# Designing a minibinder against an LpdD-like protein

The target is an LpdD-like chaperone-like domain-containing protein from Bacillota, and the sequence used here may be a single domain of it. Its site is a largely hydrophobic surface formed by helices and a neighbouring strand, bordered by charged side chains and polar loops.

Target sequence: MLSATITVGSLPYAVTAAITLCGKDAAVVIGGGEVPHVGAAALALPRPSLKNHGGISATASVLCVTGHKEDLLARAAALRLASRLNTSVLVSVGLHLDHATPDDIVRLQANFERLLDKTETWLLEN

Starting binder, 63 residues: NPEDIEYTREEVIDLRFAYLAFKILAKAPPDDEDDEDPVFREARERLDIFLRSRQGKEFLRRQ

Structure prediction before any mutation:
Amino acid sequence: MLSATITVGSLPYAVTAAITLCGKDAAVVIGGGEVPHVGAAALALPRPSLKNHGGISATASVLCVTGHKEDLLARAAALRLASRLNTSVLVSVGLHLDHATPDDIVRLQANFERLLDKTETWLLEN
Amino acid sequence: NPEDIEYTREEVIDLRFAYLAFKILAKAPPDDEDDEDPVFREARERLDIFLRSRQGKEFLRRQ
């Protein structure tokens, strides 16, 4: 199975995606902050759009382990990737923020957004 | 009166991550609303209220 690792930023504001391809399907583990972990996971399945004929949408199932910030992010990422790729995508997210200042949170969020853009591009090309 | 609501630091952090999540969803093909999941519908409603508050307007100004 093909795999890749993408990192955006540097500690303590780094976010990393570990990507594994299983056929056309993907598993993406995203960790950020000083102690990466699994906070939530989402599995998204693509489907034909109900509102946009010819378009692709997705449906997600979410498992929340620690908190609402990771569940929202895991769901959003999985839905976006599955619909863009027209394939099943599993996303795990864990962000460690225990001593983060407001500026740290802004950096981490920007890095997460850029990381997801890079992950999507990599998946579309491979 | 959303402008009178005061949010704790932890609440603001959670709402900033909710904002990021829905921004990510806005980049997905715009199509089906995920209104059937009450957890995510409630999160969107809380975010909408926050964005109209003083703290939410300050957050948006810095974006």
């Amino acid at each position: 199975m093909l795999s890749a690792t993408i990192t955006v930023g540097s500690l303590p504001y780094a976010v990393t995606a570990a990507i594994t391809l299983c056929g056309k399907d993907a598993a993406v583990v995203i960790g950020g902050g000083e102690v990466p972990h699994v906070g939530a996971a989402a599995l998204a399945l693509p489907r034909p759009s109900l509102k946009n004929h010819g378009g692709i949408s997705a449906t997600a199932s979410v498992l929340c382990v620690t908190g609402h910030k990771e569940d929202l992010l895991a769901r959003a990422a999985a839905l976006r990737l599955a619909s863009r790729l027209n394939t099943s995508v599993l996303v795990s997210v864990g962000l460690h923020l225990d001593h983060a200042t407001p500026d740290d949170i802004v950096r981490l969020q920007a890095n997460f957004e850029r990381l997801l853009d890079k992950t999507e591009t990599w998946l579309l090309e491979n | 009166n959303p402008e009178d609501i005061e949010y704790t630091r932890e609440e603001v952090i959670d709402l900033r991550f909710a904002y990021l999540a829905f921004k990510i969803l806005a980049k997905a093909p715009p199509d089906d609303e995920d209104d059937e999941d009450p957890v995510f519908r409630e999160a969107r409603e809380r975010l909408d209220i926050f964005l109209r508050s003083r703290q939410g307007k300050e957050f948006l100004r810095r974006q």

Structures and effects on binding are all computed predictions, not measurements.

The binder lays its first helix along the site, with Phe17, Leu20, Ala21 and Ile24 facing target residues such as Leu72, Leu73, Ala76 and Phe112. An acidic binder loop then passes the target's Arg47 and Lys51, and the second helix contributes Phe40. Each step makes a few swaps in the reference, the best binder so far.

1. What does Arg16Gln/Lys23Trp do? It is predicted to bind worse. Gln16 keeps a backbone hydrogen bond to the target's Gln109 and adds hydrogen bonds with that residue and the Pro102 backbone. Trp23 still touches the target's Glu113, but a hydrogen bond replaces the lysine's salt bridge. Losing that charge pair may outweigh the gains, though the swaps cannot be judged separately.

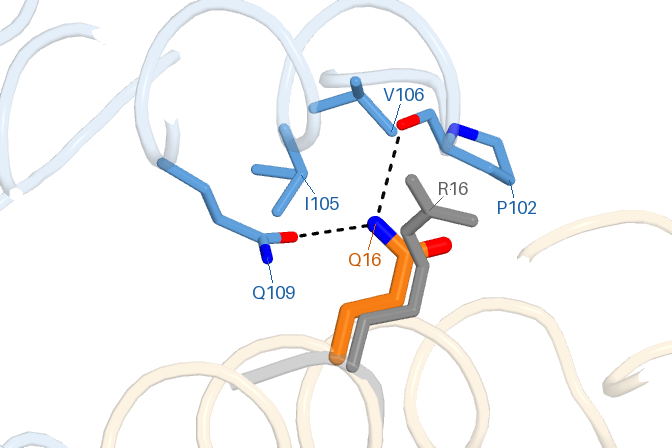
Arg16Gln beside target Pro102, Ile105 and Gln109, with the old side chain gray, the new one orange and the target's residues blue. Throughout, dashed lines are the polar contacts of just the one model drawn; the discussion ignores those that don't recur across predictions.

2. How does Ala21Arg/Asp34Ala fare? Predicted binding is far worse, and the binder can no longer be placed reliably. Ala21 sits against the target's Leu72 and Leu73, whereas Asp34, in the binder's loop, has no lasting partner. The likelier culprit is the long, charged arginine in a snug hydrophobic spot.

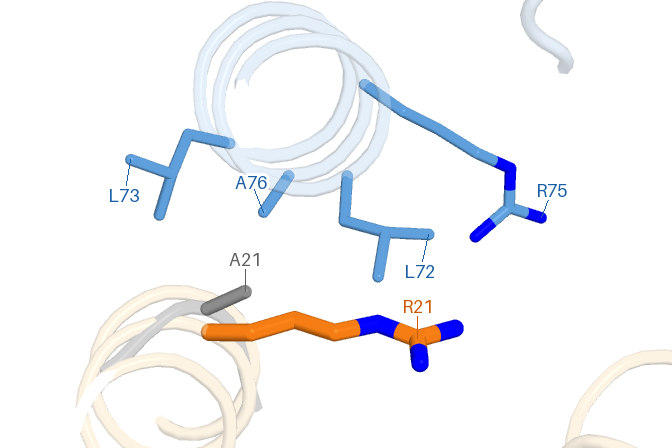
Ala21Arg with target Leu72, Leu73, Arg75 and Ala76.

3. What comes of Phe17Met/Leu25Glu? The pair is predicted to be neutral, so the reference stays. Phe17 lies against the target's Lys69, Leu73, Leu95 and Leu97, while methionine only grazes its surroundings. Glu25 trades the leucine's contact with target Ala76 and Leu79 for a salt bridge to Arg75, which may make up for the looser fit.

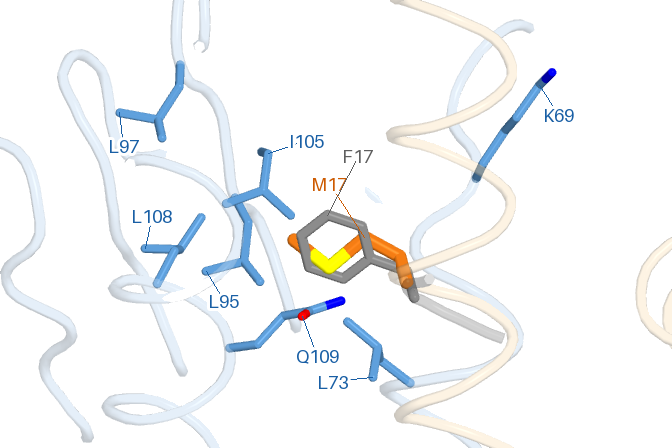
Phe17Met among target Lys69, Leu73, Leu95 and Leu97.

4. Does Asp14Glu/Lys27Phe make a difference? It is predicted to be deleterious. Glu14 comes closer to the target's Lys69, but Phe27 finds no stable partner, and the lysine's salt bridges to target Glu113 and Asp117 disappear. Those bridges seem worth keeping, even though they put Lys27 near another positive charge, the target's Arg80.

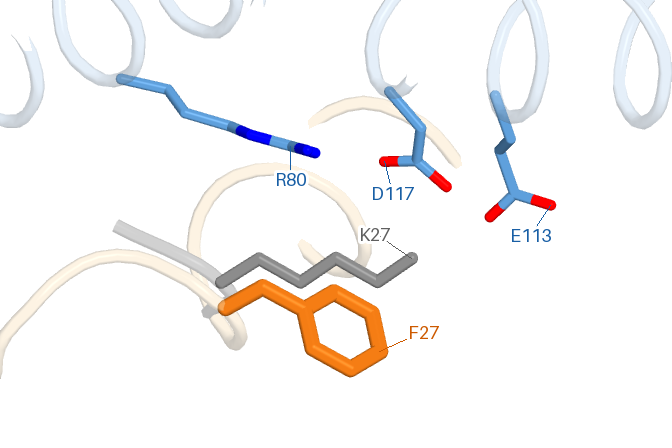
Lys27Phe near target Arg80, Glu113 and Asp117.

5. What about Arg16Ala/Ala21Val? Predicted binding is about the same, and the swaps are set aside. The hydrogen bond from position 16 to the target's Gln109 uses the binder's backbone, so alanine preserves it. Val21 still meets target Leu72 and Leu73, suggesting room for a little extra bulk, although the binder's Phe17 loses touch with target Lys69 and Leu97.

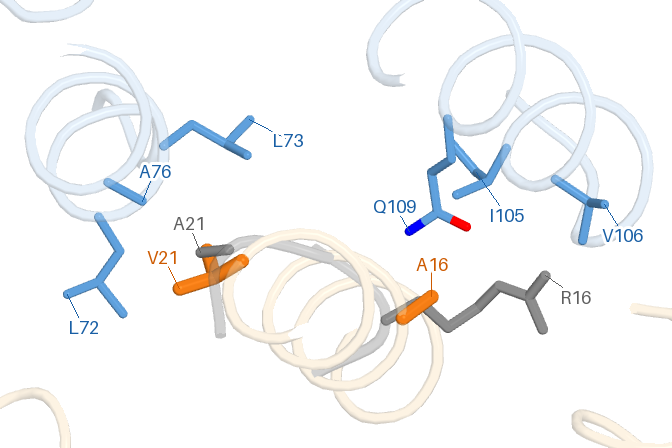
Ala21Val and Arg16Ala with target Leu72, Leu73, Ile105 and Gln109.

6. Where does Leu20Lys/Pro29Ala/Phe40Asn lead? This variant is predicted to bind far worse, with no dependable model of the complex. In the reference, Leu20 nestles against the target's Leu73 and Phe112, Pro29 touches its Arg84, and Phe40 covers its Val62, Leu72 and Arg75. Making Leu20 and Phe40 polar plausibly strips away hydrophobic anchoring, but each swap's share is unknown.

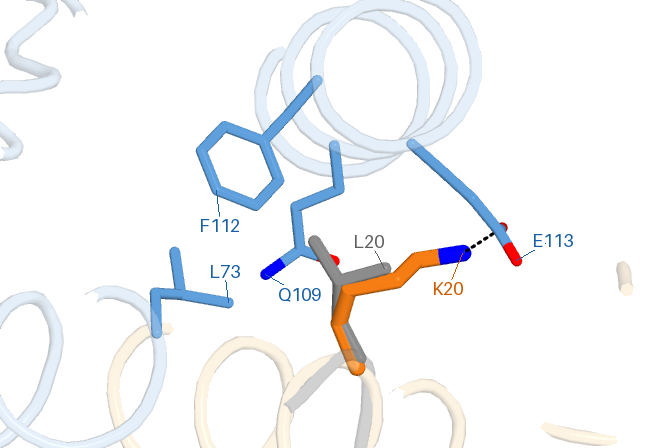
Leu20Lys among target Leu73, Gln109, Phe112 and Glu113.

7. How does Leu25Trp/Asp31Asn compare with the reference? The prediction is for worse binding. Trp25 keeps the leucine's contact with target Leu79 but exchanges Ala76 for Arg80, which the binder's Ile24 no longer touches. Asn31 hydrogen bonds to target Ser57, where aspartate leaned on Lys51. The large ring may disturb the helix's seating, though these mixed changes give no clear cause.

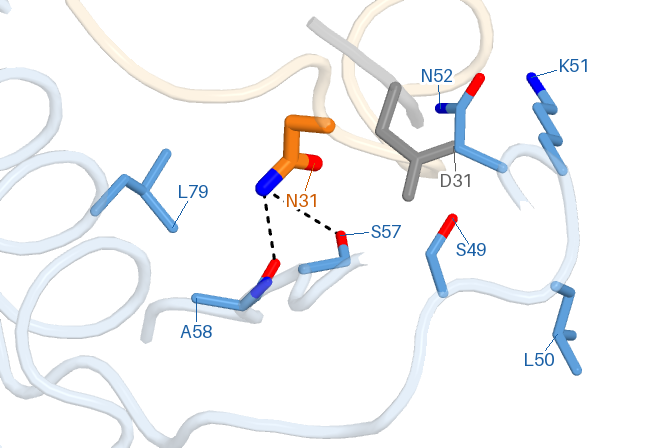
Asp31Asn near target Ser49, Lys51, Asn52 and Ser57.

8. What happens with Leu20Lys/Ile24Val/Val39Ile? The combination is predicted to be strongly deleterious. Lys20 gains a salt bridge to the target's Glu113, but both it and the shorter Val24 lose contact with target Phe112. Binder position 39 has no regular partner before or after. Both variants carrying Lys20 fare badly, which suggests that hydrophobic coverage here matters more than an extra charge pair.

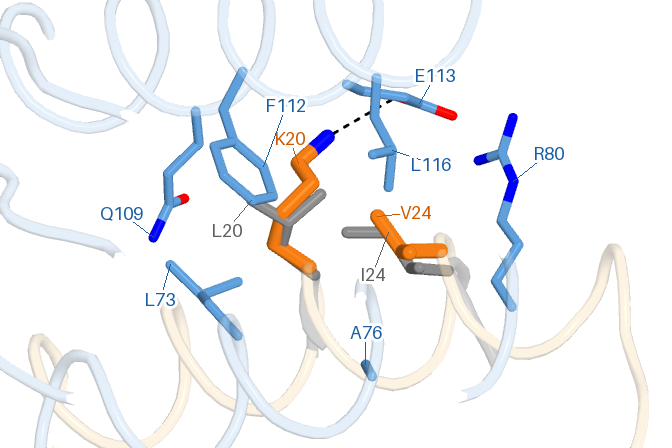
Ile24Val and Leu20Lys with target Leu73, Ala76, Phe112, Glu113 and Leu116.

9. What is the effect of Leu15Asn/Glu36Asp? It is predicted to bind better and becomes the reference. Neither position makes sustained contact with the target, before or after. The binder's loop adjusts, with Asp31 meeting target Ser57 and Asp32 letting go of target Leu50, but the contacts do not explain the gain.

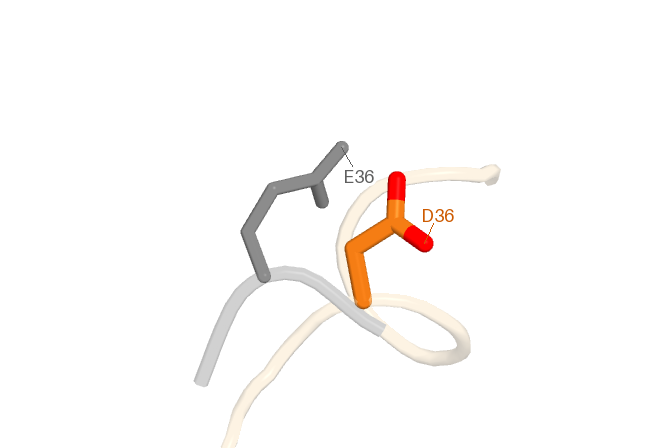
Glu36Asp, with the old binder laid onto the new pose and no target residue close enough to draw.

10. How does the binder respond to Glu10Tyr/Phe17Ile? Its predicted binding falls sharply, and its position becomes uncertain. Glu10 has no steady partner to lose, whereas Phe17 fills the space by target Lys69, Leu73, Leu95 and Leu97. Since methionine is tolerated in step 3, the trouble may be isoleucine's shorter, branched shape more than the missing ring.

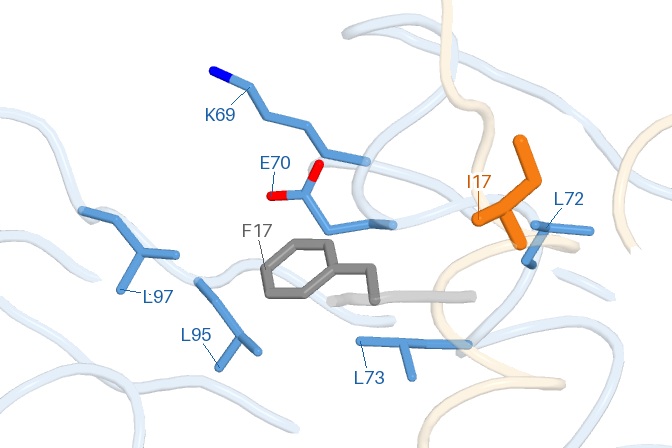
Phe17Ile, with the variant laid onto the earlier design's pose, among target Lys69, Leu73, Leu95 and Leu97.

11. What does Arg16Ala/Arg62Leu bring? It is predicted to be neutral and is not kept. Ala16 gives up the arginine's side-chain contacts with target Ile105 and Gln109 while retaining the backbone hydrogen bond. The binder's far end may compensate: Phe59 and Gln63 now reach target Gln109, and Leu62 rests on target Pro102, where arginine only skimmed Asp103 and Val106.

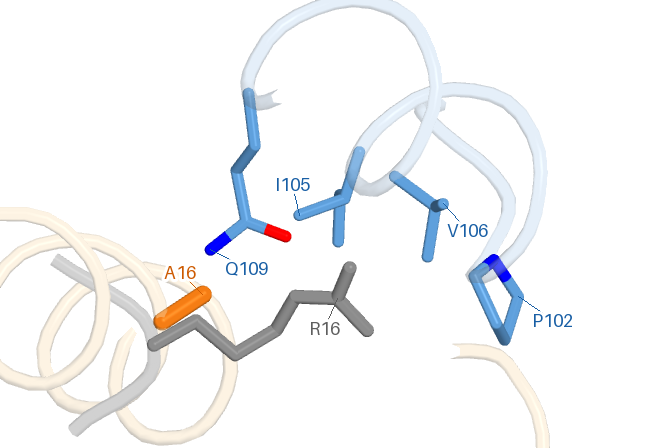
Arg16Ala beside target Pro102, Ile105, Val106 and Gln109.

12. Does Ile13Val/Lys23Met change the picture? It is predicted to bind much worse, and no trustworthy pose emerges. Ile13 only brushes target Leu97 and Ile105 in this reference, while Lys23 forms a salt bridge with target Glu113 that methionine cannot make. Together with step 1, this points to a role for that charge, though neither step changes Lys23 alone.

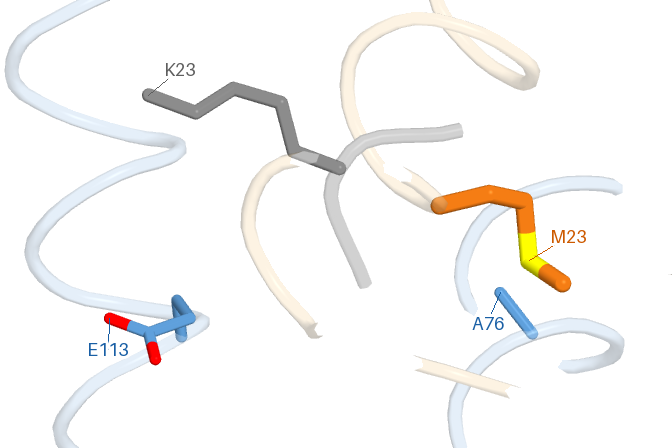
Lys23Met with target Ala76 and Glu113.

13. What follows from Asp14Trp/Arg16Ala? The pair is predicted to be beneficial and is carried forward. Trp14 spreads over target Lys69 and Leu72, whereas aspartate hardly reaches Lys69. Ala16 behaves as in step 11, with the binder's Phe59 and Gln63 again engaging target Gln109. That step's neutral result hints that the tryptophan's added surface contributes here, perhaps together with Ala16.

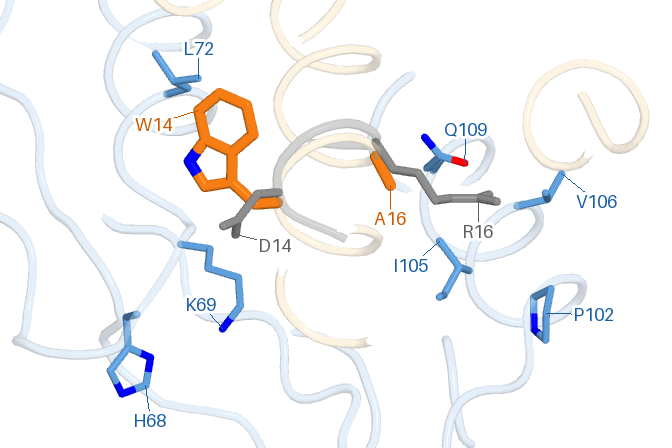
Arg16Ala and Asp14Trp with target Lys69, Leu72, Ile105 and Gln109.

14. How does Trp14Asp/Pro29Phe/Asp34Phe turn out? It is predicted to bind better and takes over as the reference, with aspartate back at position 14. Asp14 keeps contact with target Lys69 but not Leu72. Where proline touched target Ser83 and Arg84, Phe29 lies across Ser57, Leu79, Arg80 and Ser83. Previously unengaged, binder position 34 also reaches target Leu79. Covering that leucine with aromatic rings plausibly outweighs losing the tryptophan, though neither ring is tested alone.

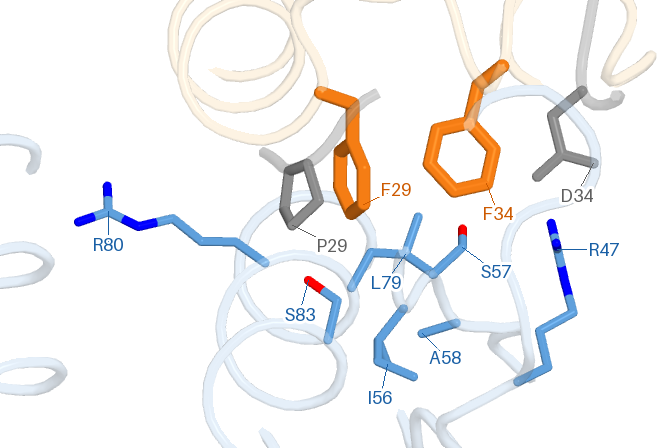
Pro29Phe and Asp34Phe, with the old binder laid onto the new pose, near target Ser57, Leu79, Arg80 and Ser83.

15. What do we get from Phe22Met/Glu33Asp? Predicted binding is essentially unchanged, and the reference stands. Met22 loses the ring's contact with target Leu72, which appears dispensable. Asp33 preserves the salt bridge to target Arg47 and the hydrogen bonds to Ser49 and Ser57, and also reaches the Lys51 backbone. Either acid seems to suit this polar corner.

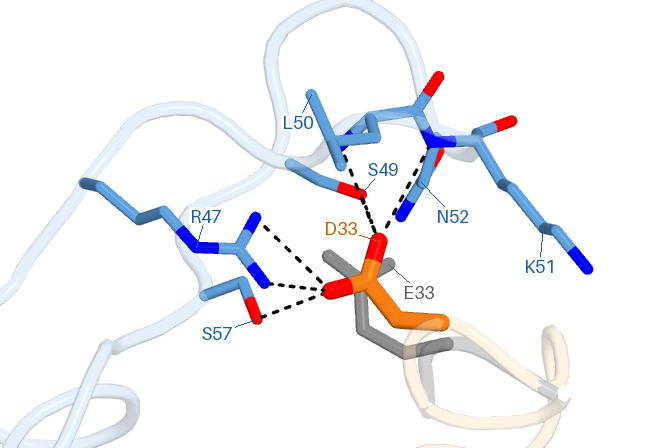
Glu33Asp among target Arg47, Ser49, Lys51 and Ser57.

16. Does Arg9Glu/Arg62Lys shift the balance? The swaps are predicted to be neutral and are left behind. Arg9 hydrogen bonds to the target backbone at Leu97, Asp98 and Ala100, while Glu9 merely grazes His99. Lys62 stays against target Pro102 but lacks the arginine's salt bridge to Asp103. These peripheral polar contacts may count for little because water can replace them.

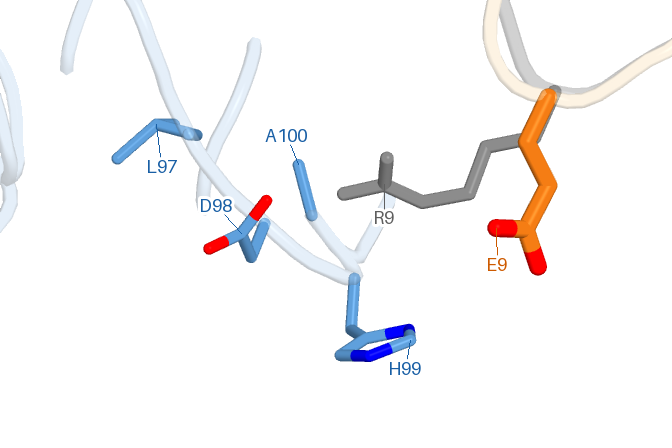
Arg9Glu beside target Leu97, Asp98, His99 and Ala100.

17. And what of Ile13Leu/Arg62Ala? It is predicted to bind about as well as the reference, which remains in place. Leu13 holds on to target Ile105 but not Leu97. Ala62 still touches target Pro102 without bridging to Asp103, further evidence that this salt bridge is optional.

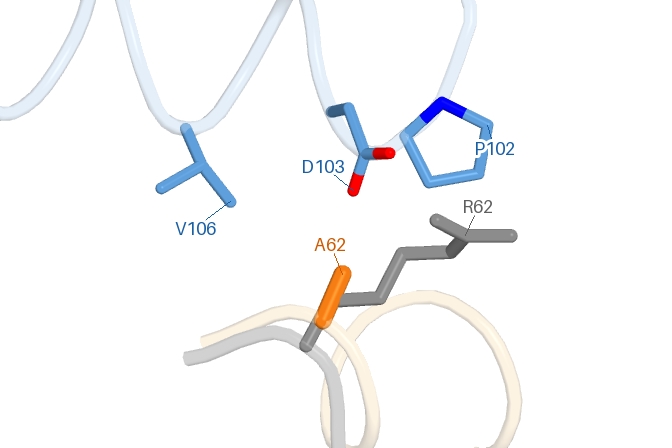
Arg62Ala with target Pro102, Asp103 and Val106.

18. How does Ala18Ile/Phe40Ile perform? The predicted effect is neutral, so neither swap is adopted. Ile40 retains contact with target Arg75 but loses the ring's reach to Leu72 and Leu79. Meanwhile, Ile18 settles against target Leu72, which alanine scarcely meets. One binder helix may be supplying the coverage that the other gives up.

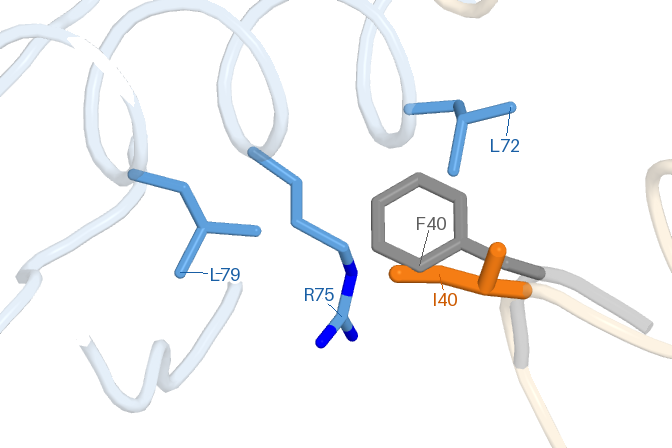
Phe40Ile near target Leu72, Arg75 and Leu79.

19. What results from Arg9Lys/Ala21Leu? It is predicted to bind far worse and is discarded. Lys9 keeps the hydrogen bond to the backbone of target Ala100 but loses those to Leu97 and Asp98. Leu21 touches target Leu72 and Ala76 instead of Leu72 and Leu73, and the binder's Glu33 loses its bridge to target Arg47. Since position 9 tolerates glutamate in step 16, crowding at position 21 is the more plausible cause.

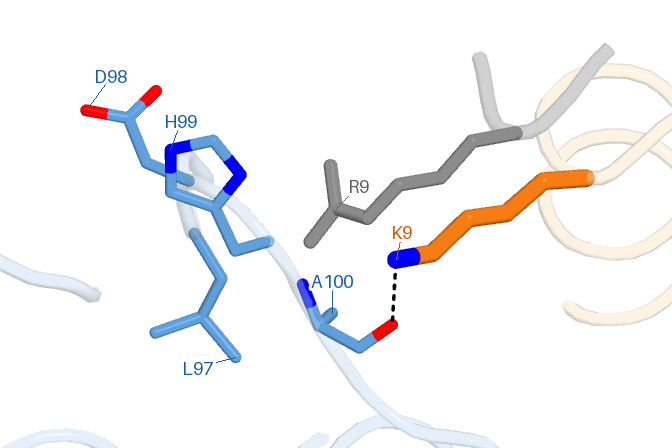
Arg9Lys beside target Leu97, Asp98, His99 and Ala100.

The best design overall comes from step 14 and carries Leu15Asn/Arg16Ala/Pro29Phe/Asp34Phe/Glu36Asp. It is predicted to bind far better than the start, and its interface is modelled with confidence.

Final binder: NPEDIEYTREEVIDNAFAYLAFKILAKAFPDDEFDDDPVFREARERLDIFLRSRQGKEFLRRQ

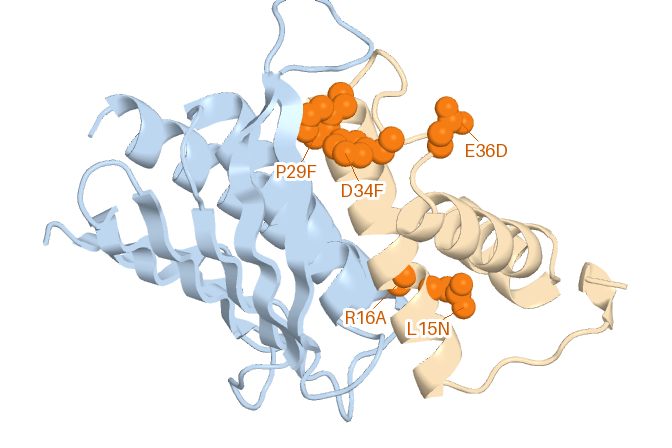
The final complex, with the target pale blue, the binder pale orange and the side chains that differ from the start as orange spheres.

Against this target, the predictions favor a helix with a closely fitted hydrophobic face. The binder's Phe17 sits by target Leu95 and Leu97, its Leu20 and Ile24 cover target Phe112, and a small residue at position 21, alanine or valine, fits against target Leu72 and Leu73. Alongside them, lysines at binder positions 23 and 27 complement the target's Glu113 and Asp117.

Beyond that helix, they favor phenylalanines at binder positions 29 and 34 around target Leu79, an acid at 33 facing target Arg47, and a hydrophobic residue at 40. Binder positions 9 and 62 look permissive, and alanine suffices at 16.

The changes to avoid, inferred from swaps made in combination, are leucine or arginine at 21, lysine at 20, isoleucine at 17, and removal of the positive charge at 23 or 27.